Mutational analysis of a nanobody designed against UPF0251 protein SAMN04487824_12715

The target is the bacterial UPF0251 protein SAMN04487824_12715.

Target sequence: MAGRKEKPRRVGIVPEYVSFSPGGLDAPRERRVQLTLDELEAIRLIDLEGLDQHQAAERMCVARATVAAVYARARHDIADALVNGKKIAIGGGSVTLAPLATRATPWPHKLEKNMTRIAVTHEDGNVFQHFGRTQSFKLYDVEDGKVVTSQVVGAGGVSHGALAGLLAENGVDVLICGGLGGGALAALQRAGVRVYGGAQGPADDAVASYLAGSMQQTDEASCDHHGHHEGGCGHGGCGH

Starting nanobody, numbered sequentially along the chain: EVQLVESGGGLVQAGGSLRLSCVASGIDLIGYPIAWYRQPPGNERDWVATIFLGRIKYADSVKGRFTVSRDNAKNTLYLQMNSLEPEDTATYYCWDPFWEIWGQGTLVTVSS

A model of the two together, with the target as the first chain:
């Protein structure tokens, strides 16, 4: 290292897999490259999640120039491994682990496939009011009308247009939220997610109200403009 | 040179407790995965637990009885073993998958 310590880079995952070996290698000695945790994070944010370097720098809590350098090194080392048949060993780097709400943590599997999974848009124990902006969800797995497990999971790095897909891919059956737009509602309905909007206050209380049958399913966006349009936009499901 | 050295093994009666240590030299344990394995007499090595960036995973056979911890100041990984059973008799190793090194092992014998 140079005489100055590197600023810690914030990372959003703990890797499940830390060694990648070439197949069919006949070399008498295995060669390797190190991919540090901050290098892995830069590749994940930019190449897998589609962020630009500025957005990645914000997520990693470092300057854009630092991300540019880390990213260039990561790409070179991965390319070297792929082209020259080297093992990739993941570890090290000057890093800190991001708060749970911003982590790209795999969502938990249901204990039983037939459980109902409820997701609530979540901030600090309360229903978060804007579906497209939520940074986290609280998941509730329900059997026989009773919550068996619950936990907070992150929505970090997922664009608001992809949230419906995230919910569906993770087995969510019901969404409880505050407000959402017509595009989001339509996407959720297409994904088979039943939507209960207009909730406020503690997330646990919203789930209790749902389980008690006290909530009305949302069939239309909260902003429903069927108004007349004489020279302007009066139709339609106005993106209003 | 990177080295891992286990210690703390010994003879203990069933139901007892024992704490193993794995001291690392030549590397800082922060940022690298480290695992405990054990090899029962006449058997293959079995995975026990792994710690990586504060995430700890345990094999089902030891969950609730064994606890992993780390002392960063001493560059040492610990395995606290409680409610020991004769089936826990093994040589215990620490393993660093990044450096691909094993420690020398420390023998634990649990008597009936």
């Amino acid at each position: 290292m140079a005489g100055r310590k590197e600023k810690p880079r914030r990372v959003g995952i703990v890797p499940e897999y830390v060694s990648f070996s070439p197949g069919g290698l006949d070399a008498p000695r295995e060669r390797r490259v190190q991919l540090t945790l901050d290098e892995l994070e830069a590749i994940r944010l930019i190449d897998l999640e589609g962020l630009d370097q500025h957005q990645a720098a914000e997520r990693m809590c470092v300057a854009r120039a630092t991300v540019a350098a880390v990213y260039a090194r990561a790409r070179h080392d991965i390319a070297d491994a792929l082209v020259n048949g080297k093992k990739i060993a993941i570890g090290g780097g000057s890093v800190t682990l991001a708060p749970l709400a911003t982590r790209a943590t795999p969502w938990p599997h249901k204990l039983e496939k037939n459980m109902t999974r409820i997701a609530v848009t979540h901030e600090d124990g309360n229903v978060f009011q804007h579906f497209g902006r939520t940074q986290s969800f609280k998941l509730y797995d329900v059997e026989d009308g009773k919550v068996v497990t619950s936990q907070v999971v992150g929505a970090g790095g997922v664009s608001h247009g992809a949230l419906a897909g995230l919910l569906a891919e993770n087995g969510v059956d019901v969404l409880i939220c505050g407000g959402l737009g017509g595009g989001a509602l339509a996407a959720l309905q297409r994904a088979g997610v039943r939507v209960y909007g207009g909730a406020q206050g503690p997330a646990d209380d919203a789930v209790a109200s749902y389980l008690a049958g006290s909530m009305q399913q949302t069939d239309e966006a909260s902003c429903d403009h069927h108004g007349h349009h004489e020279g302007g936009c009066g139709h339609g499901g106005c993106g209003h | 040179e990177v080295q891992l050295v286990e210690s703390g093994g010994g003879l203990v009666q069933a139901g007892g407790s024992l704490r193993l240590s794995c001291v690392a030299s030549g590397i800082d344990l922060i940022g690298y995965p480290i695992a405990w394995y054990r090899q029962p007499p006449g058997n293959e090595r079995d995975w026990v637990a792994t710690i990586f960036l504060g995430r700890i995973k345990y094999a089902d056979s030891v969950k609730g009885r064994f606890t992993v911890s780390r002392d960063n100041a001493k560059n040492t990984l610990y395995l606290q073993m409680n409610s020991l059973e004769p089936e826990d008799t093994a040589t215990y190793y620490c393993w660093d998958p990044f450096w691909e090194i094993w420690g020398q092992g420390t023998l634990v014998t649990v008597s009936s």

All structures and outcomes here are computed predictions, and none has been tested experimentally.

The first candidate makes Y32F in CDR1 of the starting design, which serves as the reference until a candidate improves on it. Binder Tyr32 hydrogen-bonds to target Gln34 and lies against Gly91 and Gly92. The change seems to do nothing to predicted binding, and the reference stands. Phe32 loses the hydrogen bond but still covers both glycines, suggesting that the ring matters more than its hydroxyl.

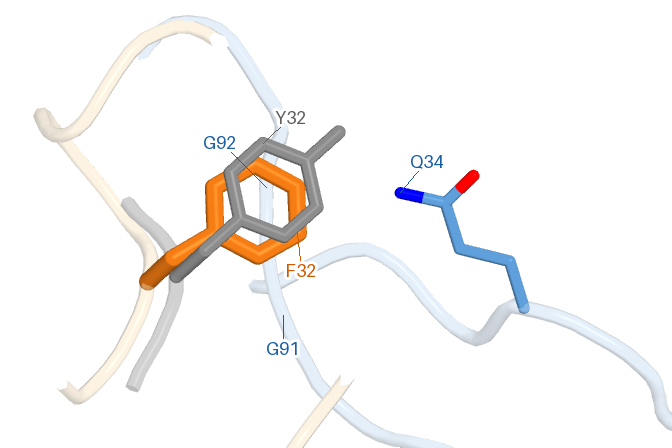
Y32F, with the old side chain in gray, the new one in orange, and target Gln34, Gly91 and Gly92 in blue. Here and below, any dashes link polar atoms that lie close in one sampled model; the text follows the consensus of the predictions, so the two can differ.

The next candidate combines G31N, at a glycine that shares a backbone hydrogen bond with target Gly92, and Y32A, which removes the neighboring ring. It is predicted to be a far poorer binder than the reference. No reliable bound arrangement emerges. Uncovering the target glycines is a plausible cause, although the two mutations cannot be separated.

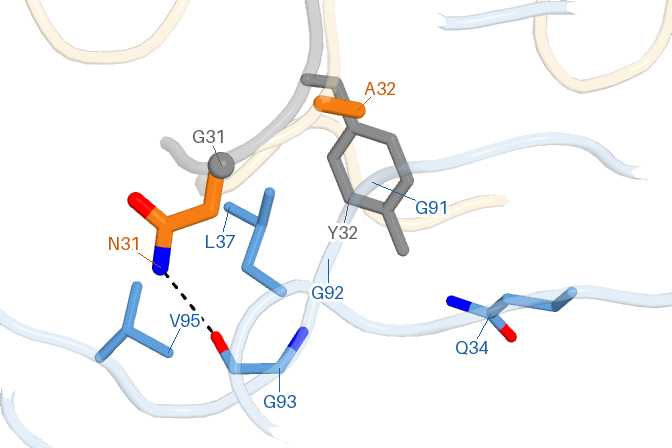
G31N and Y32A near target Gln34, Leu37, Gly91 and Gly92.

F52D and R55P alter CDR2. Binder Phe52 rests on target Val14, Pro15, Val18 and Leu37, while binder Arg55 hydrogen-bonds to the backbone of Val14 and Pro15 and forms a salt bridge with Glu16. The takeaway for this pair is that predicted binding deteriorates sharply. The nanobody can no longer be placed with confidence. Aspartate probably suits the hydrophobic patch poorly, and proline cannot donate arginine's hydrogen bonds.

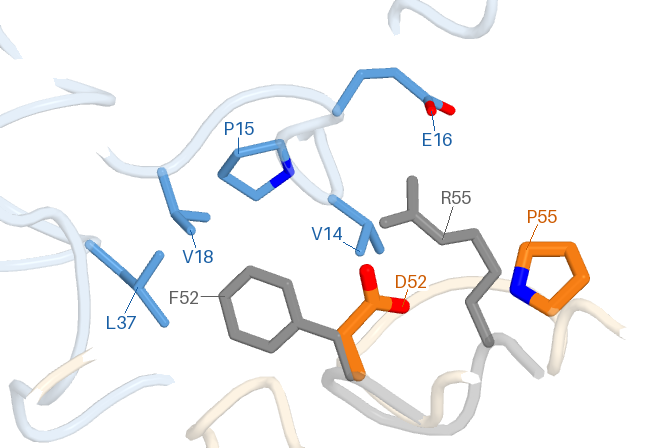
F52D and R55P laid onto the reference pose, with target Val14, Pro15, Glu16, Val18 and Leu37.

Y32E replaces the binder's ring over target Gly91 and Gly92 with an acidic side chain. In the prediction, this renders the binder far less sticky toward the target. Its position becomes uncertain. Glycines expose flat stretches of backbone, which probably favor an aromatic ring over a flexible carboxylate that prefers water.

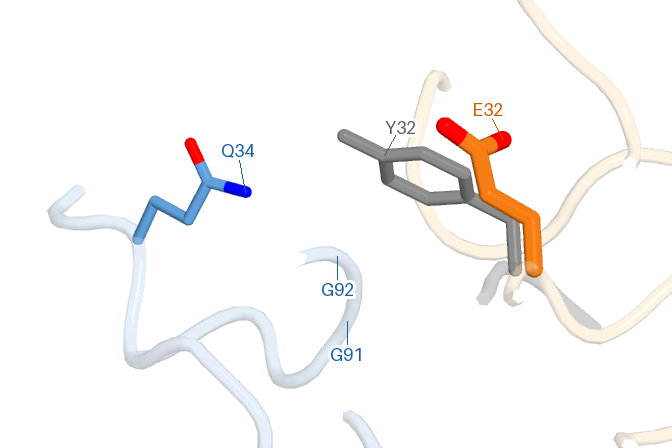
Y32E laid onto the reference pose, beside target Gln34, Gly91 and Gly92.

F98Q changes CDR3, where binder Phe98 hydrogen-bonds through its backbone to target Arg32 and contacts Arg32, Gln34, Ala89, Ile90 and Gly91. If this mutation is made, binding is expected to be much poorer. The modelled complex is too uncertain to assign contacts, but a polar amide is plausibly costly to bury where the nonpolar ring sits.

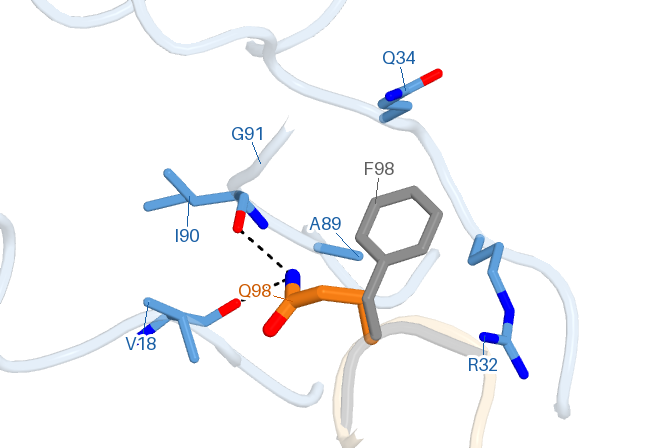
F98Q among target Arg32, Gln34, Ala89, Ile90 and Gly91.

K57R exchanges the CDR2 lysine that forms a salt bridge with target Glu16. Adding it should leave predicted binding essentially unchanged, so the starting design remains the reference. Arg57 makes the same bridge, and the two positive side chains appear interchangeable here.

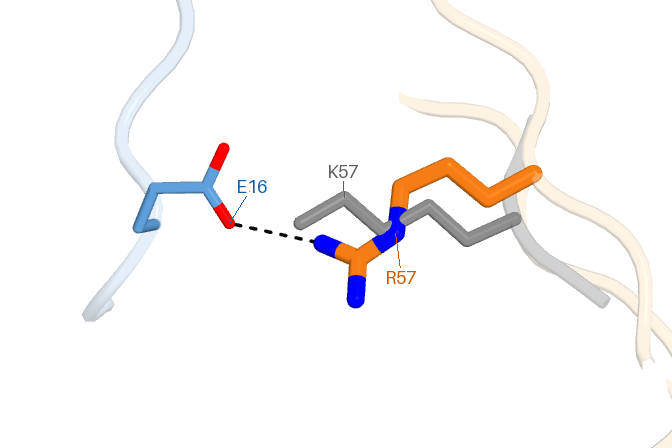
K57R opposite target Glu16.

G31T adds a side chain to binder Gly31, whose only contact is its backbone hydrogen bond with target Gly92. The change seems to help predicted binding, and this candidate becomes the reference. Thr31 preserves that bond and also fits against target Leu37 and Gly92. Its small, branched side chain probably fills unused space without displacing the backbone.

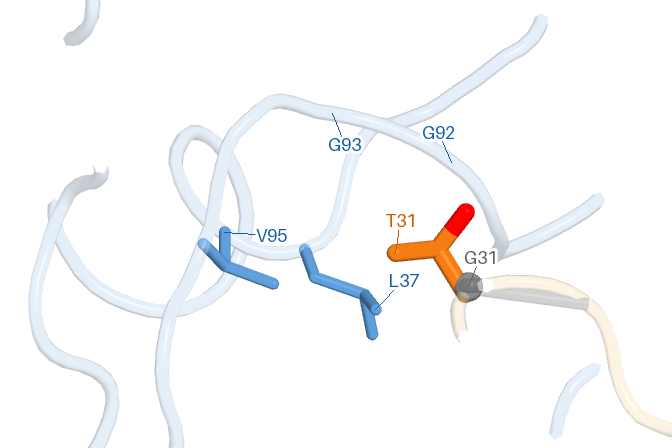
G31T with target Leu37, Gly92, Gly93 and Val95.

G54D and P97E are then introduced together. Binder Gly54 in CDR2 has no persistent target contact, and Pro97 in CDR3 touches target Val18. The candidate is predicted to be a better binder than the reference, and both mutations are carried forward. Asp54 meets target Leu97 and forms a salt bridge with Arg103, while binder Glu97 maintains the Val18 contact. The new charge pair is a plausible explanation, but neither mutation is tested alone.

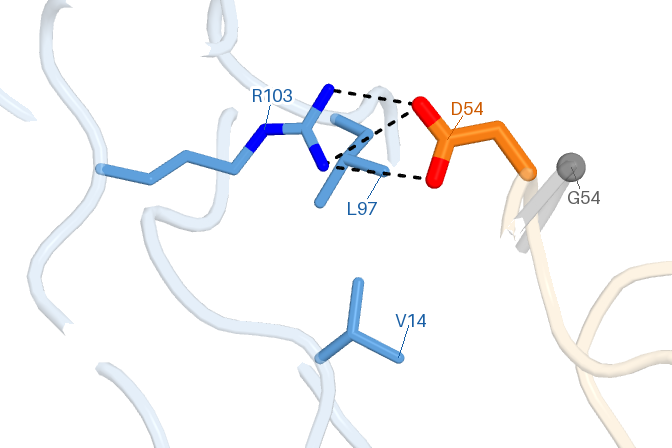
G54D with target Val14, Leu97 and Arg103.

Y32L and K57S replace the binder's tyrosine at target Gln34, Gly91 and Gly92 and its lysine at target Glu16. The finding is that predicted binding deteriorates, and neither is kept. Leu32 reaches only Gly91, Ser57 makes no lasting contact, and binder Arg55 also loses its bridge to Glu16. Reduced coverage of the glycines, lost charge pairing or both may be responsible.

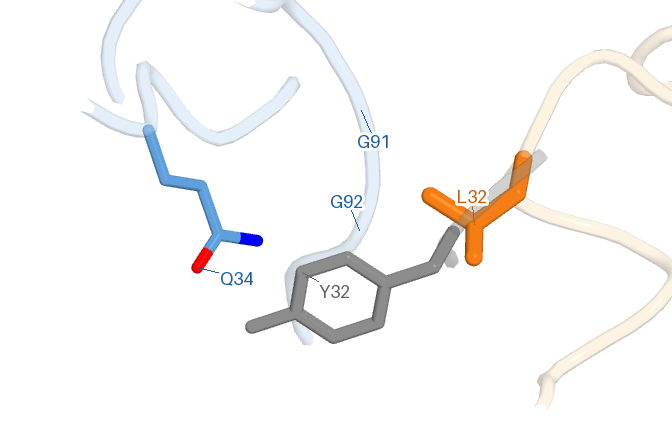
Y32L beside target Gln34, Gly91 and Gly92.

L29I changes a CDR1 residue that does not engage the target, and the accompanying F98V shrinks the side chain lying against target Gln34, Ala89, Ile90 and Gly91. In the model, the pair renders the binder stickier, and the candidate becomes the reference. Ile29 stays off the target. Val98 gives up Ile90 but retains its other contacts, including the backbone bond to target Arg32. Binder Trp99 now leans on Arg32 and Gln34, and binder Glu100 on Arg32, while Tyr32 loses Gly91 and both salt bridges to Glu16 disappear. A smaller hydrophobic residue may let the rest of CDR3 settle closer, although an indirect contribution from Ile29 cannot be excluded.

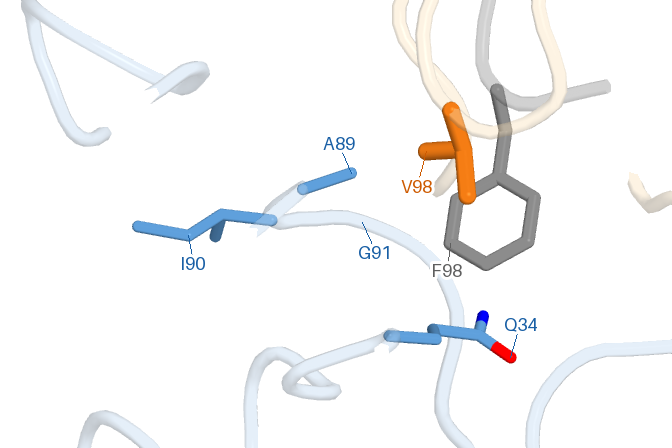
F98V among target Gln34, Ala89, Ile90 and Gly91.

Y32G removes the CDR1 side chain contacting target Gln34 and Gly92, and P33H replaces the adjacent proline on target Val18. If both are made, binding is expected to be far poorer. Gly32 has no stable contact, although His33 still touches Val18. In CDR3, Val98 loses target Gly91 and Trp99 loses target Arg32. The missing ring probably contributes, and gaining a glycine while losing a proline may also loosen the loop.

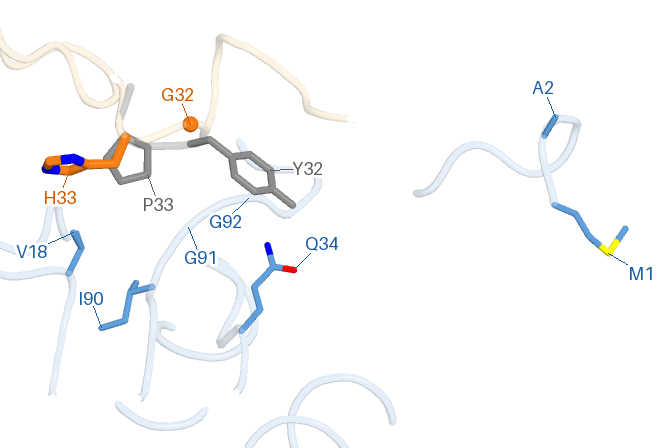
Y32G and P33H near target Val18, Gln34, Ile90, Gly91 and Gly92.

G26R places arginine at a CDR1 position with no regular target contact. Adding it is predicted to make binding no different, and it is not adopted. Arg26 also finds no steady partner, which probably explains why so large a substitution is tolerated.

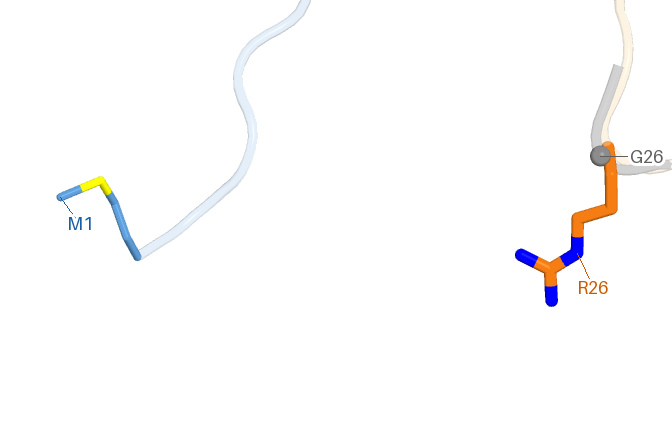
G26R shown with target Met1.

I27K alters another CDR1 residue outside the interface, and F52Y adds a hydroxyl to the binder's ring on target Val14, Pro15, Val18 and Leu37. The combined change seems to hurt predicted binding severely. Lys27 remains unengaged, while Tyr52 loses Val14 and gains a hydrogen bond to the backbone of target Ile90. These modest shifts do not explain the size of the decline. Burying a hydroxyl or disturbing CDR1 with a charge could each be costly.

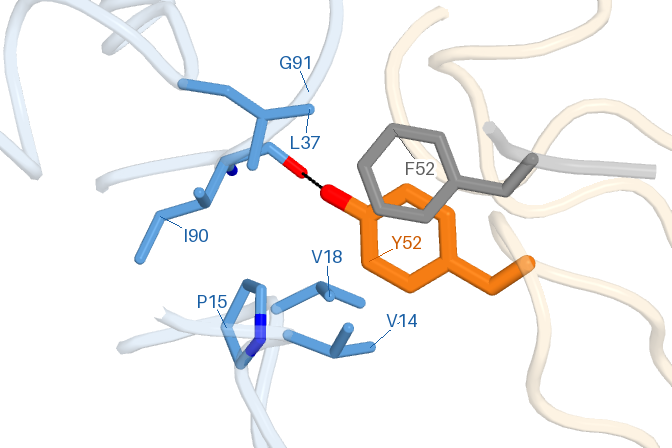
F52Y among target Val14, Pro15, Val18, Leu37 and Ile90.

D54E lengthens the binder's acidic side chain at target Leu97 and Arg103, and E97T shortens the one on target Val18. The candidate is predicted to be a poorer binder than the reference. Glu54 keeps both partners, but Thr97 only grazes Val18, and binder Phe52 loses target Val14. Looser hydrophobic packing may account for the decline despite the intact salt bridge, and either mutation could cause it.

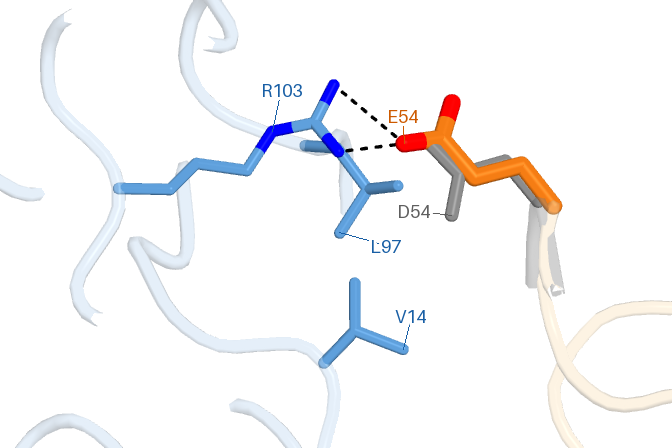
D54E with target Val14, Leu97 and Arg103.

G26R, at the noncontacting glycine, is next paired with L53H, at a CDR2 leucine touching target Val14, Leu37 and Leu97. The result is that computed binding deteriorates greatly. Arg26 again contacts nothing steadily, His53 loses Leu37, and binder Asp54, Arg55 and Val98 each lose a packing partner. A salt bridge appears between binder Lys63 and target Glu143 without offsetting the decline. Because G26R alone is neutral, the likely cause is the more polar histidine on a hydrophobic surface.

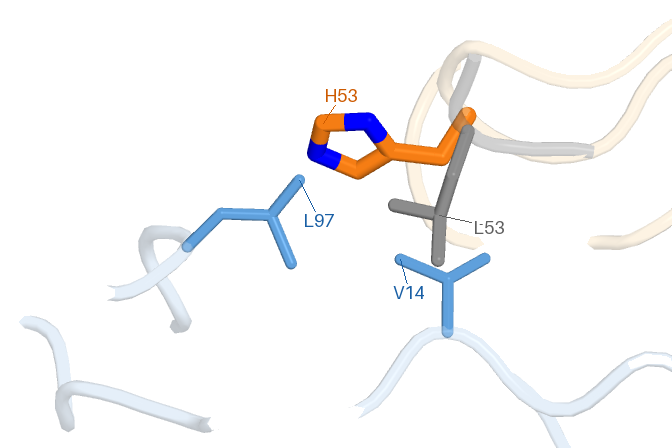
L53H near target Val14 and Leu97, with the reference binder laid onto the new pose.

T31G and E97P restore starting residues where binder Thr31 touches target Leu37 and Gly92 and binder Glu97 touches target Val18. Adding these reversions is expected to make binding weaker. Gly31 retains only its backbone bond, Pro97 merely brushes target Ala89, and binder Trp99 loses target Arg32 and Gln34, although both Glu16 salt bridges return. The decline agrees with the earlier benefit of G31T, and proline may additionally reshape CDR3.

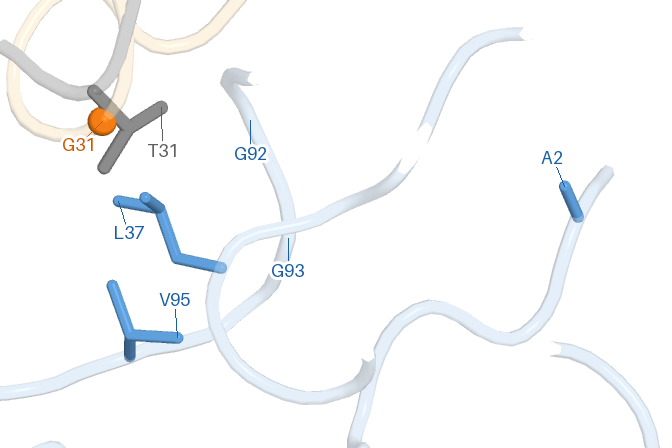
T31G with target Leu37, Gly92, Gly93 and Val95.

The best design overall carries L29I, G31T, G54D, P97E and F98V. It is predicted to bind far better than the starting nanobody, with a confidently modelled interface.

Final sequence: EVQLVESGGGLVQAGGSLRLSCVASGIDIITYPIAWYRQPPGNERDWVATIFLDRIKYADSVKGRFTVSRDNAKNTLYLQMNSLEPEDTATYYCWDEVWEIWGQGTLVTVSS

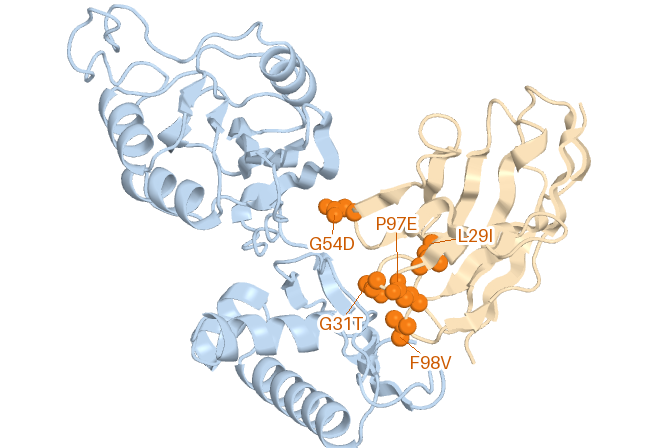
The final complex, with the target in pale blue, the binder in pale orange and the side chains that differ from the start as orange spheres.

The predictions favor a binder that covers the target's nonpolar surface and exposed backbone. In CDR2, Phe52 and Leu53 supply hydrophobic side chains for the patch around target Val14 and Leu37. In CDR1, position 32 favors an aromatic ring beside target Gly92, and threonine at position 31 adds packing while preserving the backbone hydrogen bond, the only gain traced to a single mutation. In CDR3, position 98 favors a nonpolar residue, with valine accompanied by additional contacts from Trp99 and Glu100. Binder Asp54, facing target Arg103, and binder Glu97, on target Val18, are favored as a pair.

The predictions argue against removing the ring at binder position 32 and against polar or charged replacements at 52, 53 and 98, although the evidence at 52 comes only from paired mutations. Salt bridges to target Glu16 appear dispensable, since the best design lacks them, and they do not seem worth recovering at the expense of close packing.